Student: The target is BTG from Parelaphostrongylus tenuis: MYTELKELVNFLALYLLGIVPRRPASLFICQLANHLVHRFRGCQWDINNPKKDEQRRIVRLKVSGFTDQLITLAATEIGLSAEEILECLPDNIFLYINPGEVYYRAGEGSPPVPIWTGKAGVDPDLT

The starting minibinder is: SEKDEKIKELLAELIEAVEKSPFFSKGGKFFAIEIAQDFMMSDDTDKEEVIEFLKDLIEIVKKQ

Co-folded model of the target and the binder:
């Protein structure tokens, strides 16, 4: 779980690079990562069935005007404008995080684009 | 230096705050410490920015 979440938040951080100053961007990433850990503790993280509970872990970016509330929450917690953060991020993105894989779809029916693939179960226990 | 000692003090305070937090999971602890270390090791970050970042991060951890 740790490596998968690290790769996800690092992917998002690339969109902030050069636009959001490094200090507030780092605080945002820390808050977002911690919130995602708490969300994923409630999901079944099955390395033998990686797709189990996938739909409960999807992070949506500007999908029909909807963005995952943890993104806006993390931004406001550190005193950033959620709107300014959203302007940095890509439109119509579905982020998928499962044991051994992180990928996105640019639209629900689009092909998956890998962000990271690796060996699940080598991380520290996050529970 | 005086700033170096303050940074050491704040890093120790961050580690203690993360370890004591009932809401920080093992993974959340690793993220907080790793992000702090990466920020501190950047060549383009001055020591005053490191001090302010560590203060802000400690407050965030304690509010959780």
């Amino acid at each position: 779980m740790y490596t998968e979440l690290k790769e996800l938040v690092n992917f998002l951080a690339l969109y902030l690079l050069g636009i959001v100053p490094r200090r507030p961007a780092s605080l945002f990433i820390c808050q977002l990562a911690n919130h995602l850990v708490h969300r994923f503790r409630g999901c079944q993280w099955d390395i033998n069935n990686p797709k189990k509970d996938e739909q409960r872990r999807i992070v949506r970016l500007k999908v029909s005007g909807f963005t995952d509330q943890l993104i806006t929450l993390a931004a406001t917690e550190i005193g950033l404008s959620a709107e300014e953060i959203l302007e940095c991020l890509p439109d119509n993105i579905f982020l998928y995080i499962n044991p051994g894989e992180v990928y996105y779809r640019a639209g629900e029916g689009s092909p998956p684009v890998p962000i990271w693939t690796g060996k699940a179960g080598v991380d520290p226990d996050l529970t | 230096s005086e700033k170096d000692e303050k940074i050491k003090e704040l890093l120790a305070e961050l580690i203690e705050a993360v370890e004591k937090s009932p809401f920080f999971s093992k993974g959340g602890k690793f993220f907080a410490i790793e992000i702090a270390q990466d920020f501190m090791m950047s060549d383009d970050t001055d020591k005053e920015e490191v001090i302010e970042f560590l203060k802000d991060l400690i407050e965030i951890v304690k509010k959780q």

Tutor: Every structure and every change in binding discussed here is a computer prediction, with nothing measured at the bench.

Student: What do the binder replacements S25G, F30M and D56H do?

Tutor: They give a poorer predicted binder, so the starting design remains the baseline. Neither version is placed reliably on the target, leaving no contacts to explain why.

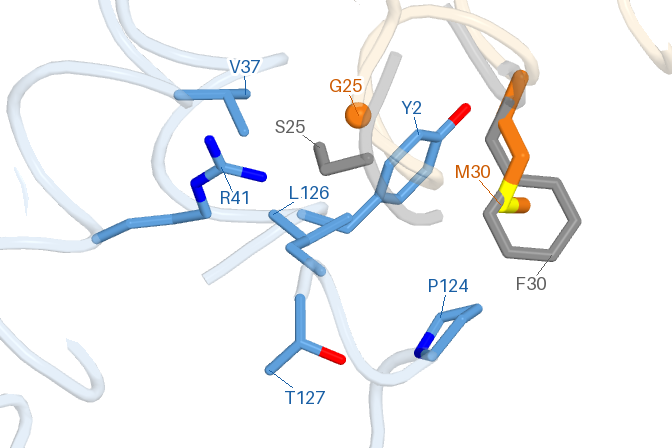
S25G and F30M near target Tyr2, Val37 and Pro124, with old side chains gray, new ones orange and target residues blue. The close-ups each come from a single predicted structure, whose polar contacts are dashed; the description keeps to bonds found in a majority of the models.

Student: What about F24M, G27L and F39W?

Tutor: The modelled interaction gets stronger, and this becomes the baseline. A definite arrangement emerges: binder Leu27 rests against target Met1, Tyr2, Val37 and Leu126, while Met24 only grazes the target. Binder Trp39 lies against target Arg22, Arg23 and Ser26, hydrogen bonding to the serine, which phenylalanine's ring cannot do. The added bulk plausibly helps, but the replacements share the credit.

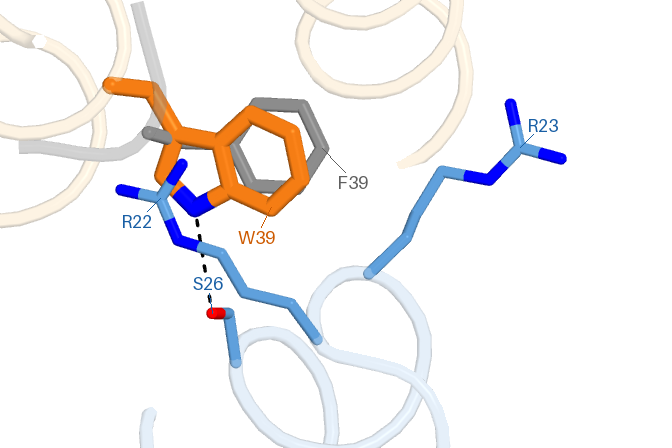
F39W beside target Arg22, Arg23 and Ser26.

Student: And F23N, in a loop?

Tutor: It is expected to help, and is kept. Either residue hydrogen bonds to target His38 through its backbone, so the benefit may be indirect. Binder Ser25 loses contacts with target Asn34 and Val37, while binder Lys26 and Leu27 gain target Asp125 and Pro124, respectively.

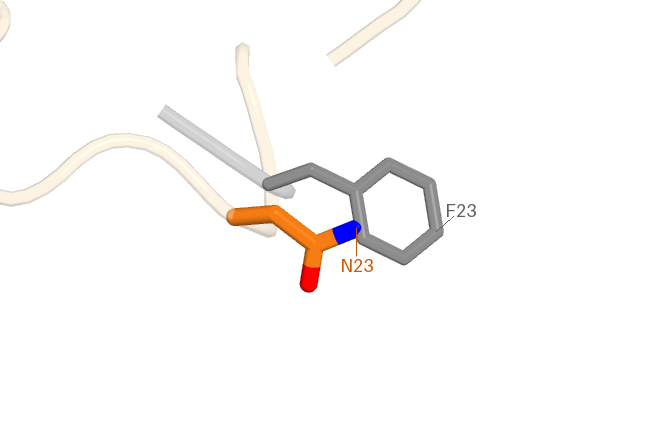
F23N, with no target residue close enough to draw.

Student: How do L27G, E52A and Q64N fare?

Tutor: Predicted binding is far weaker, and the baseline stays. Glycine gives up leucine's hold on the target's largely hydrophobic patch around Tyr2 and Val37. The shorter binder Asn64 still hydrogen bonds to target Gln31 but misses Asn34. Position 52 hardly touches either way. Either loss could matter.

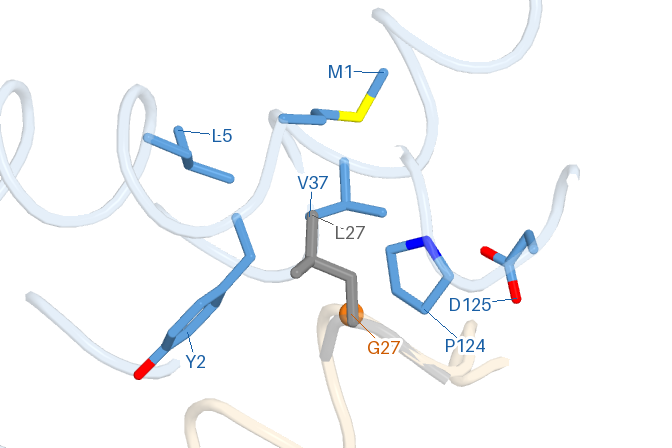
L27G beside target Met1, Tyr2, Leu5, Val37 and Pro124.

Student: What comes of I60L?

Tutor: A better predicted binder, and a new baseline. In the binder's third helix, isoleucine meets target Leu27 and Ile78, whereas leucine meets Cys30 and Gln31. They are the same size, so branching probably decides the fit.

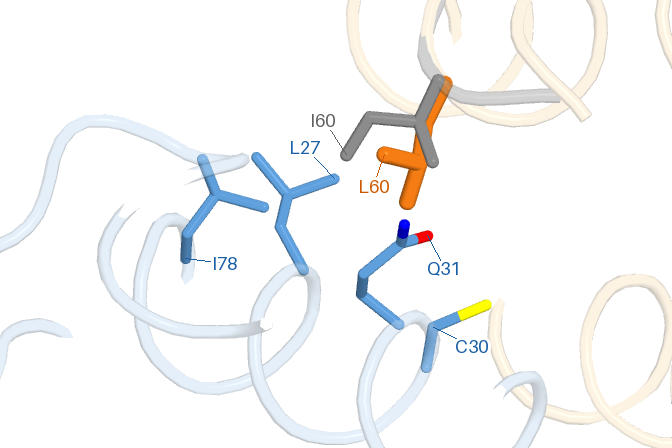
I60L among target Leu27, Cys30, Gln31 and Ile78.

Student: And L27G with F30K and D46S?

Tutor: Predicted binding is about level, so none is kept. Glycine again loses the patch, but binder Lys30 lies along target Tyr2 and Leu126, and binder Ser25 and Ile35 gain contacts, perhaps compensating. Position 46 has no steady partner. Losing binder Leu27 is therefore not always costly.

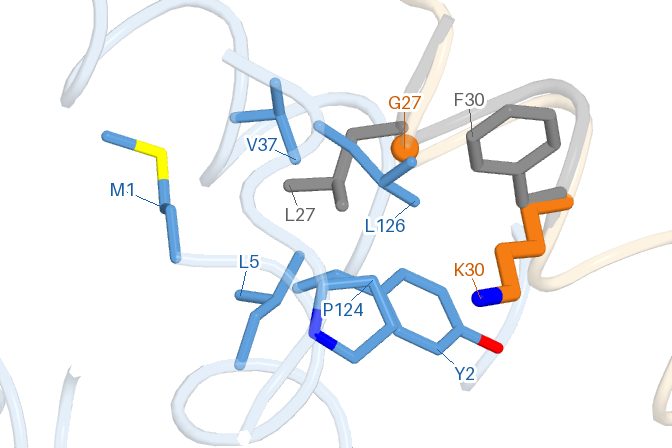
L27G and F30K near target Tyr2, Val37 and Leu126.

Student: What does T45E do?

Tutor: The modelled interaction hardly changes, and threonine stays. Its hydrogen bond from a binder loop to target Arg22 becomes a salt bridge, apparently an even exchange.

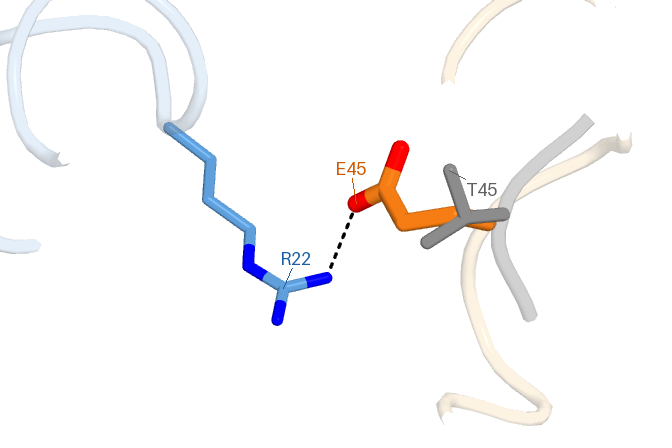
T45E beside target Arg22.

Student: And D56Y?

Tutor: It is expected to hurt, and is dropped. Binder Asp56 forms a salt bridge with target Arg23 and touches target Leu27. Tyrosine touches both but is uncharged, suggesting that the charge pairing matters.

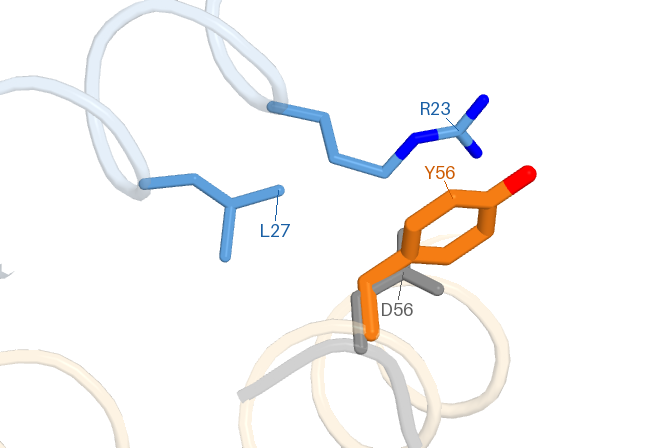
D56Y beside target Arg23 and Leu27.

Student: How about F30K, F31M and D44E?

Tutor: Together they strengthen the modelled interaction and enter the baseline. In the binder's second helix, Lys30 keeps phenylalanine's contact with target Tyr2. Flexible Met31 retains target Tyr2, Lys6 and Ala33, exchanging Val9, Ile29 and Cys30 for Leu5. Binder Leu57 regains target Cys30, and position 44 has no steady contact. No single cause stands out.

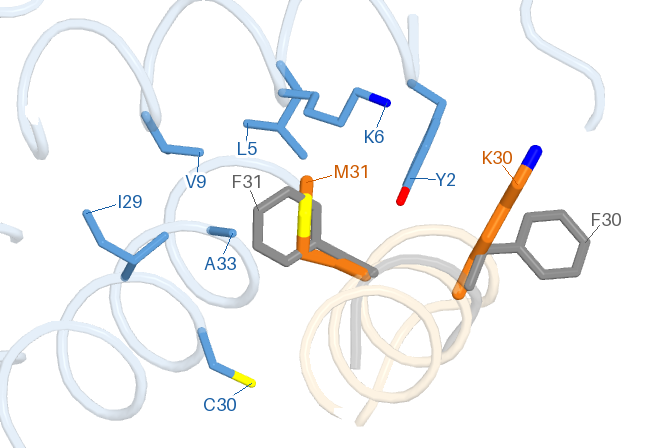
F30K and F31M near target Tyr2, Leu5, Lys6 and Ala33.

Student: What happens with L27I, M31H and D38N?

Tutor: This is a better predicted binder and takes over as baseline. Binder Ile27 keeps target Met1, Tyr2 and Val37 and adds Pro124, possibly a snugger hydrophobic fit. Yet His31 only brushes the surface that methionine pressed against, and position 38 still just grazes target Arg22, so contacts explain the gain incompletely.

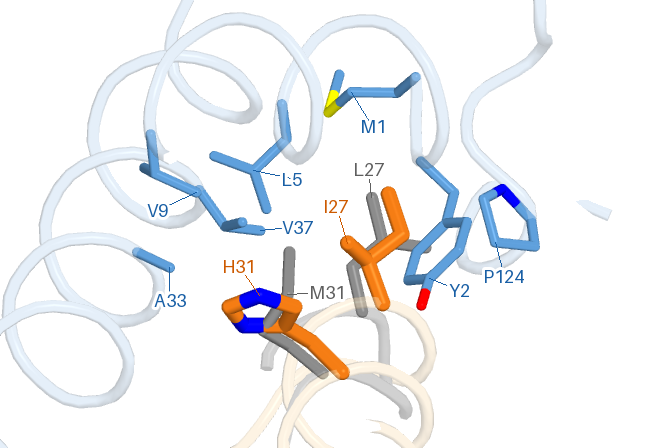
L27I and M31H near target Tyr2, Ala33, Val37 and Pro124.

Student: And E49Q?

Tutor: Predicted binding holds steady, as does the baseline. Neither side chain makes lasting target contact, which probably makes this charge dispensable.

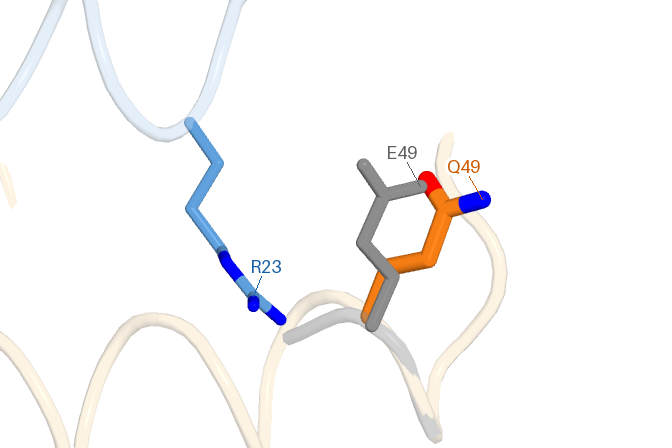
E49Q near target Arg23.

Student: What about K30N?

Tutor: There is no appreciable predicted change, so lysine stays. Asparagine also lies against target Tyr2 and adds a backbone hydrogen bond to it, without evident benefit.

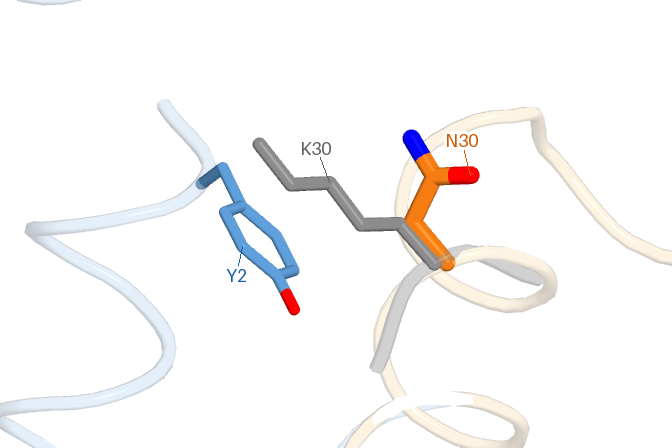
K30N beside target Tyr2.

Student: How do K30P, A32I and L60F turn out?

Tutor: They are expected to hurt badly, and are discarded. The binder no longer has a reliable placement. Proline may disrupt its second helix, while the larger residues could crowd the area around target Cys30, which binder Ala32 grazes and Leu60 contacts.

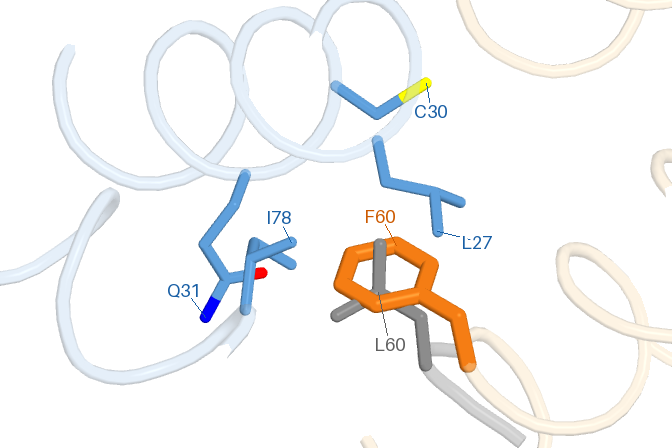
L60F near target Leu27, Cys30, Gln31 and Ile78.

Student: And G28P, N38V and L57W?

Tutor: The modelled interaction gets much weaker, again with no dependable arrangement, and the baseline stands. Binder Gly28 and Asn38 make only glancing contacts, while Leu57 rests on target Leu27. A helical proline or an oversized tryptophan could be responsible.

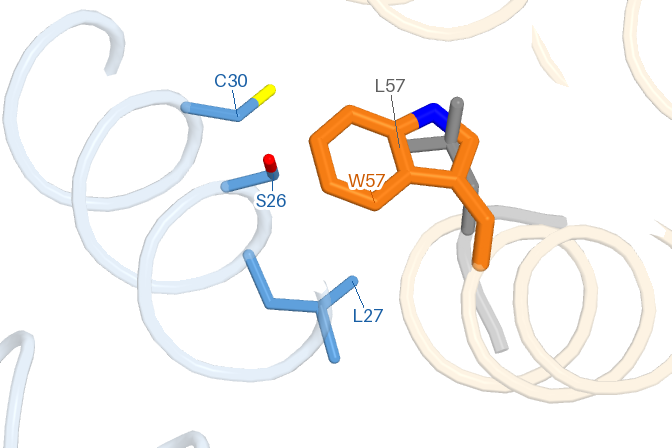
L57W near target Ser26, Leu27 and Cys30.

Student: What of H31Y, E52D and L60K?

Tutor: That makes a far poorer predicted binder, which is set aside. Binder Tyr31 sits more firmly than histidine and hydrogen bonds to target Asn10, and binder Asp52 gains a salt bridge with target Arg23. However, Lys60 keeps only target Ile78, losing Cys30 and Gln31. A charge in this hydrophobic spot may outweigh the gains, though it is not tested alone.

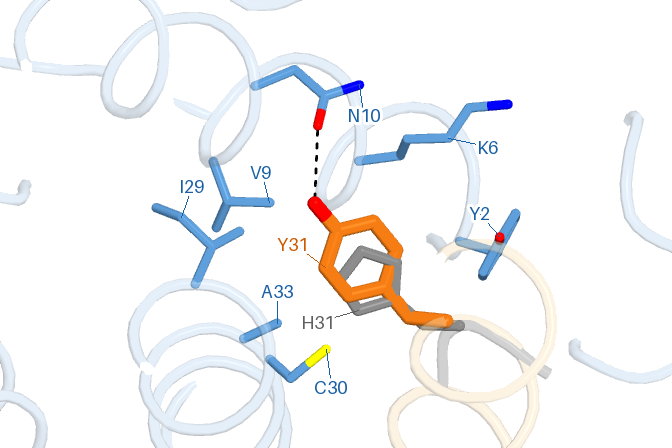
H31Y among target Tyr2, Lys6, Val9, Asn10 and Ala33.

Student: And S25P, K30F and E34R?

Tutor: Predicted binding weakens, so they are not carried forward. Binder Pro25 and Phe30 both gain contacts, but Arg34 forfeits glutamate's hydrogen bond to target Tyr2 and salt bridge with target Lys6. A positive charge near that lysine may be unfavorable.

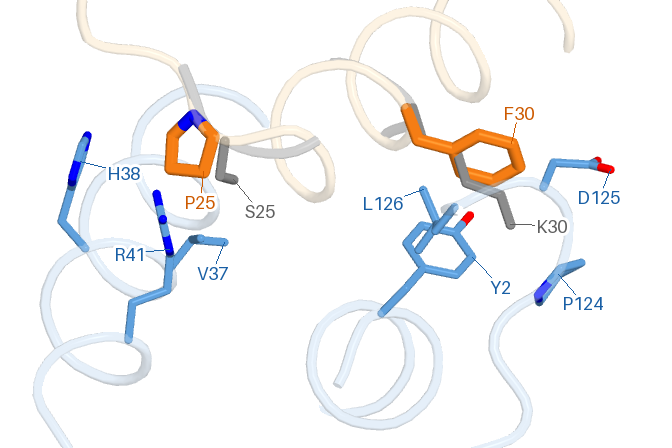
S25P and K30F near target Tyr2, Val37, His38 and Asp125.

Student: What do K30Y, E34F and S42D give?

Tutor: Much the same modelled interaction, leaving the baseline unchanged. Binder Phe34 also loses glutamate's bonds, but is uncharged and lies against target Lys6. Binder Tyr30 adds target Pro124 and a backbone hydrogen bond to Tyr2, and Asp42 forms a salt bridge with target Arg22. These may offset the loss.

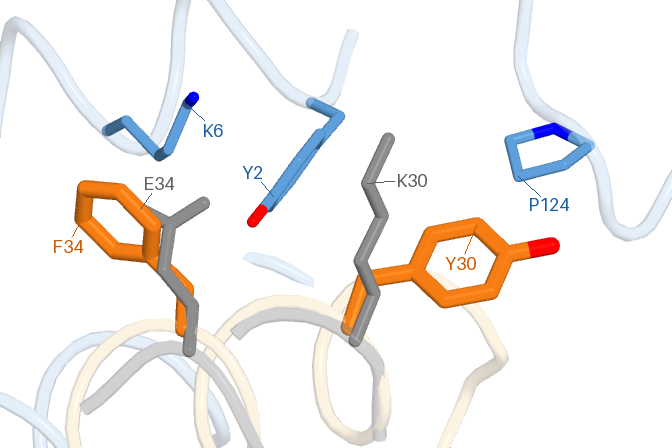
K30Y and E34F near target Tyr2, Lys6 and Pro124.

Student: And S25N, G28L and F53L?

Tutor: They weaken the modelled interaction sharply and are dropped, with the binder's placement now uncertain. Binder Ser25 makes only light contacts, but Phe53 covers target Arg23, Ser26 and Leu27. Losing that ring, or adding bulk where binder Gly28 approaches target Asn34, could explain it.

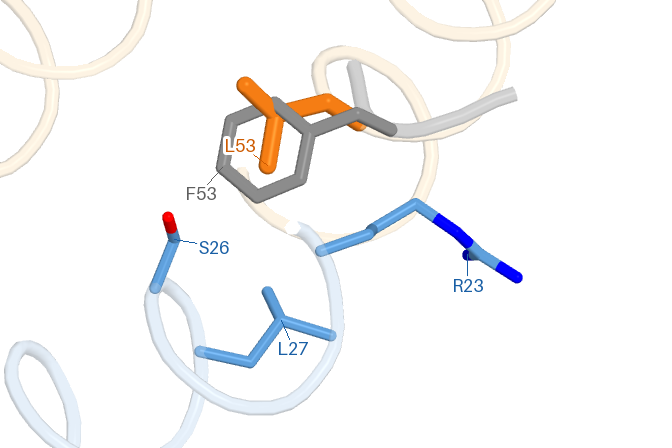
F53L beside target Arg23, Ser26 and Leu27.

Student: Which design is best overall?

Tutor: The baseline reached with L27I, M31H and D38N, which also carries F23N, F24M, F30K, F39W, D44E and I60L. It is a far better predicted binder than the start, with a confidently modelled interface: SEKDEKIKELLAELIEAVEKSPNMSKIGKKHAIEIAQNWMMSDETDKEEVIEFLKDLIELVKKQ

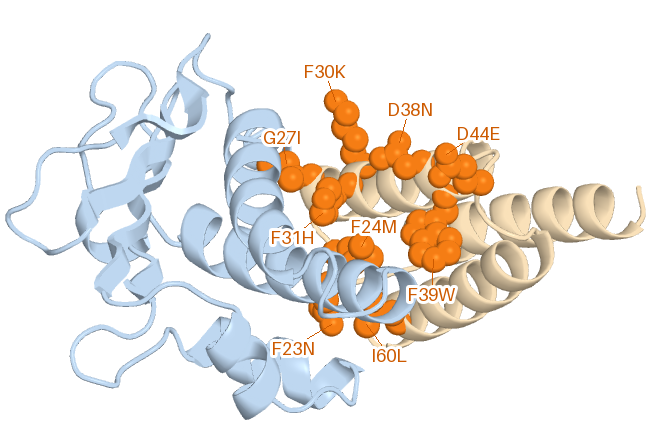
The final complex, with the target pale blue, the binder pale orange and side chains differing from the start as orange spheres.

Student: What does this target want from a binder?

Tutor: The predictions favor hydrophobic contact from two helices, edged by polar partners. In the second helix, that means isoleucine or leucine at 27 against target Tyr2 and Val37, and tryptophan at 39 by target Arg22 and Ser26. In the third, Phe53 and Leu57 cover target Leu27, and Leu60 meets target Cys30. Several of these preferences come from grouped replacements and are tentative.

Among the binder's polar residues, the best-supported is Asp56, facing target Arg23. Glu34 pairs with target Lys6, though it can be traded away, while Lys26 reaches target Asp125 and Gln64 meets target Gln31. Position 45 accepts threonine or glutamate for target Arg22, and positions 30 and 49 tolerate change.

The predictions argue against removing the charge at 56 and, less firmly, against proline in the second helix, positive charges at 34 or 60, and larger residues at 28, 32, 57 or 60. Extra contacts alone do not ensure stronger predicted binding.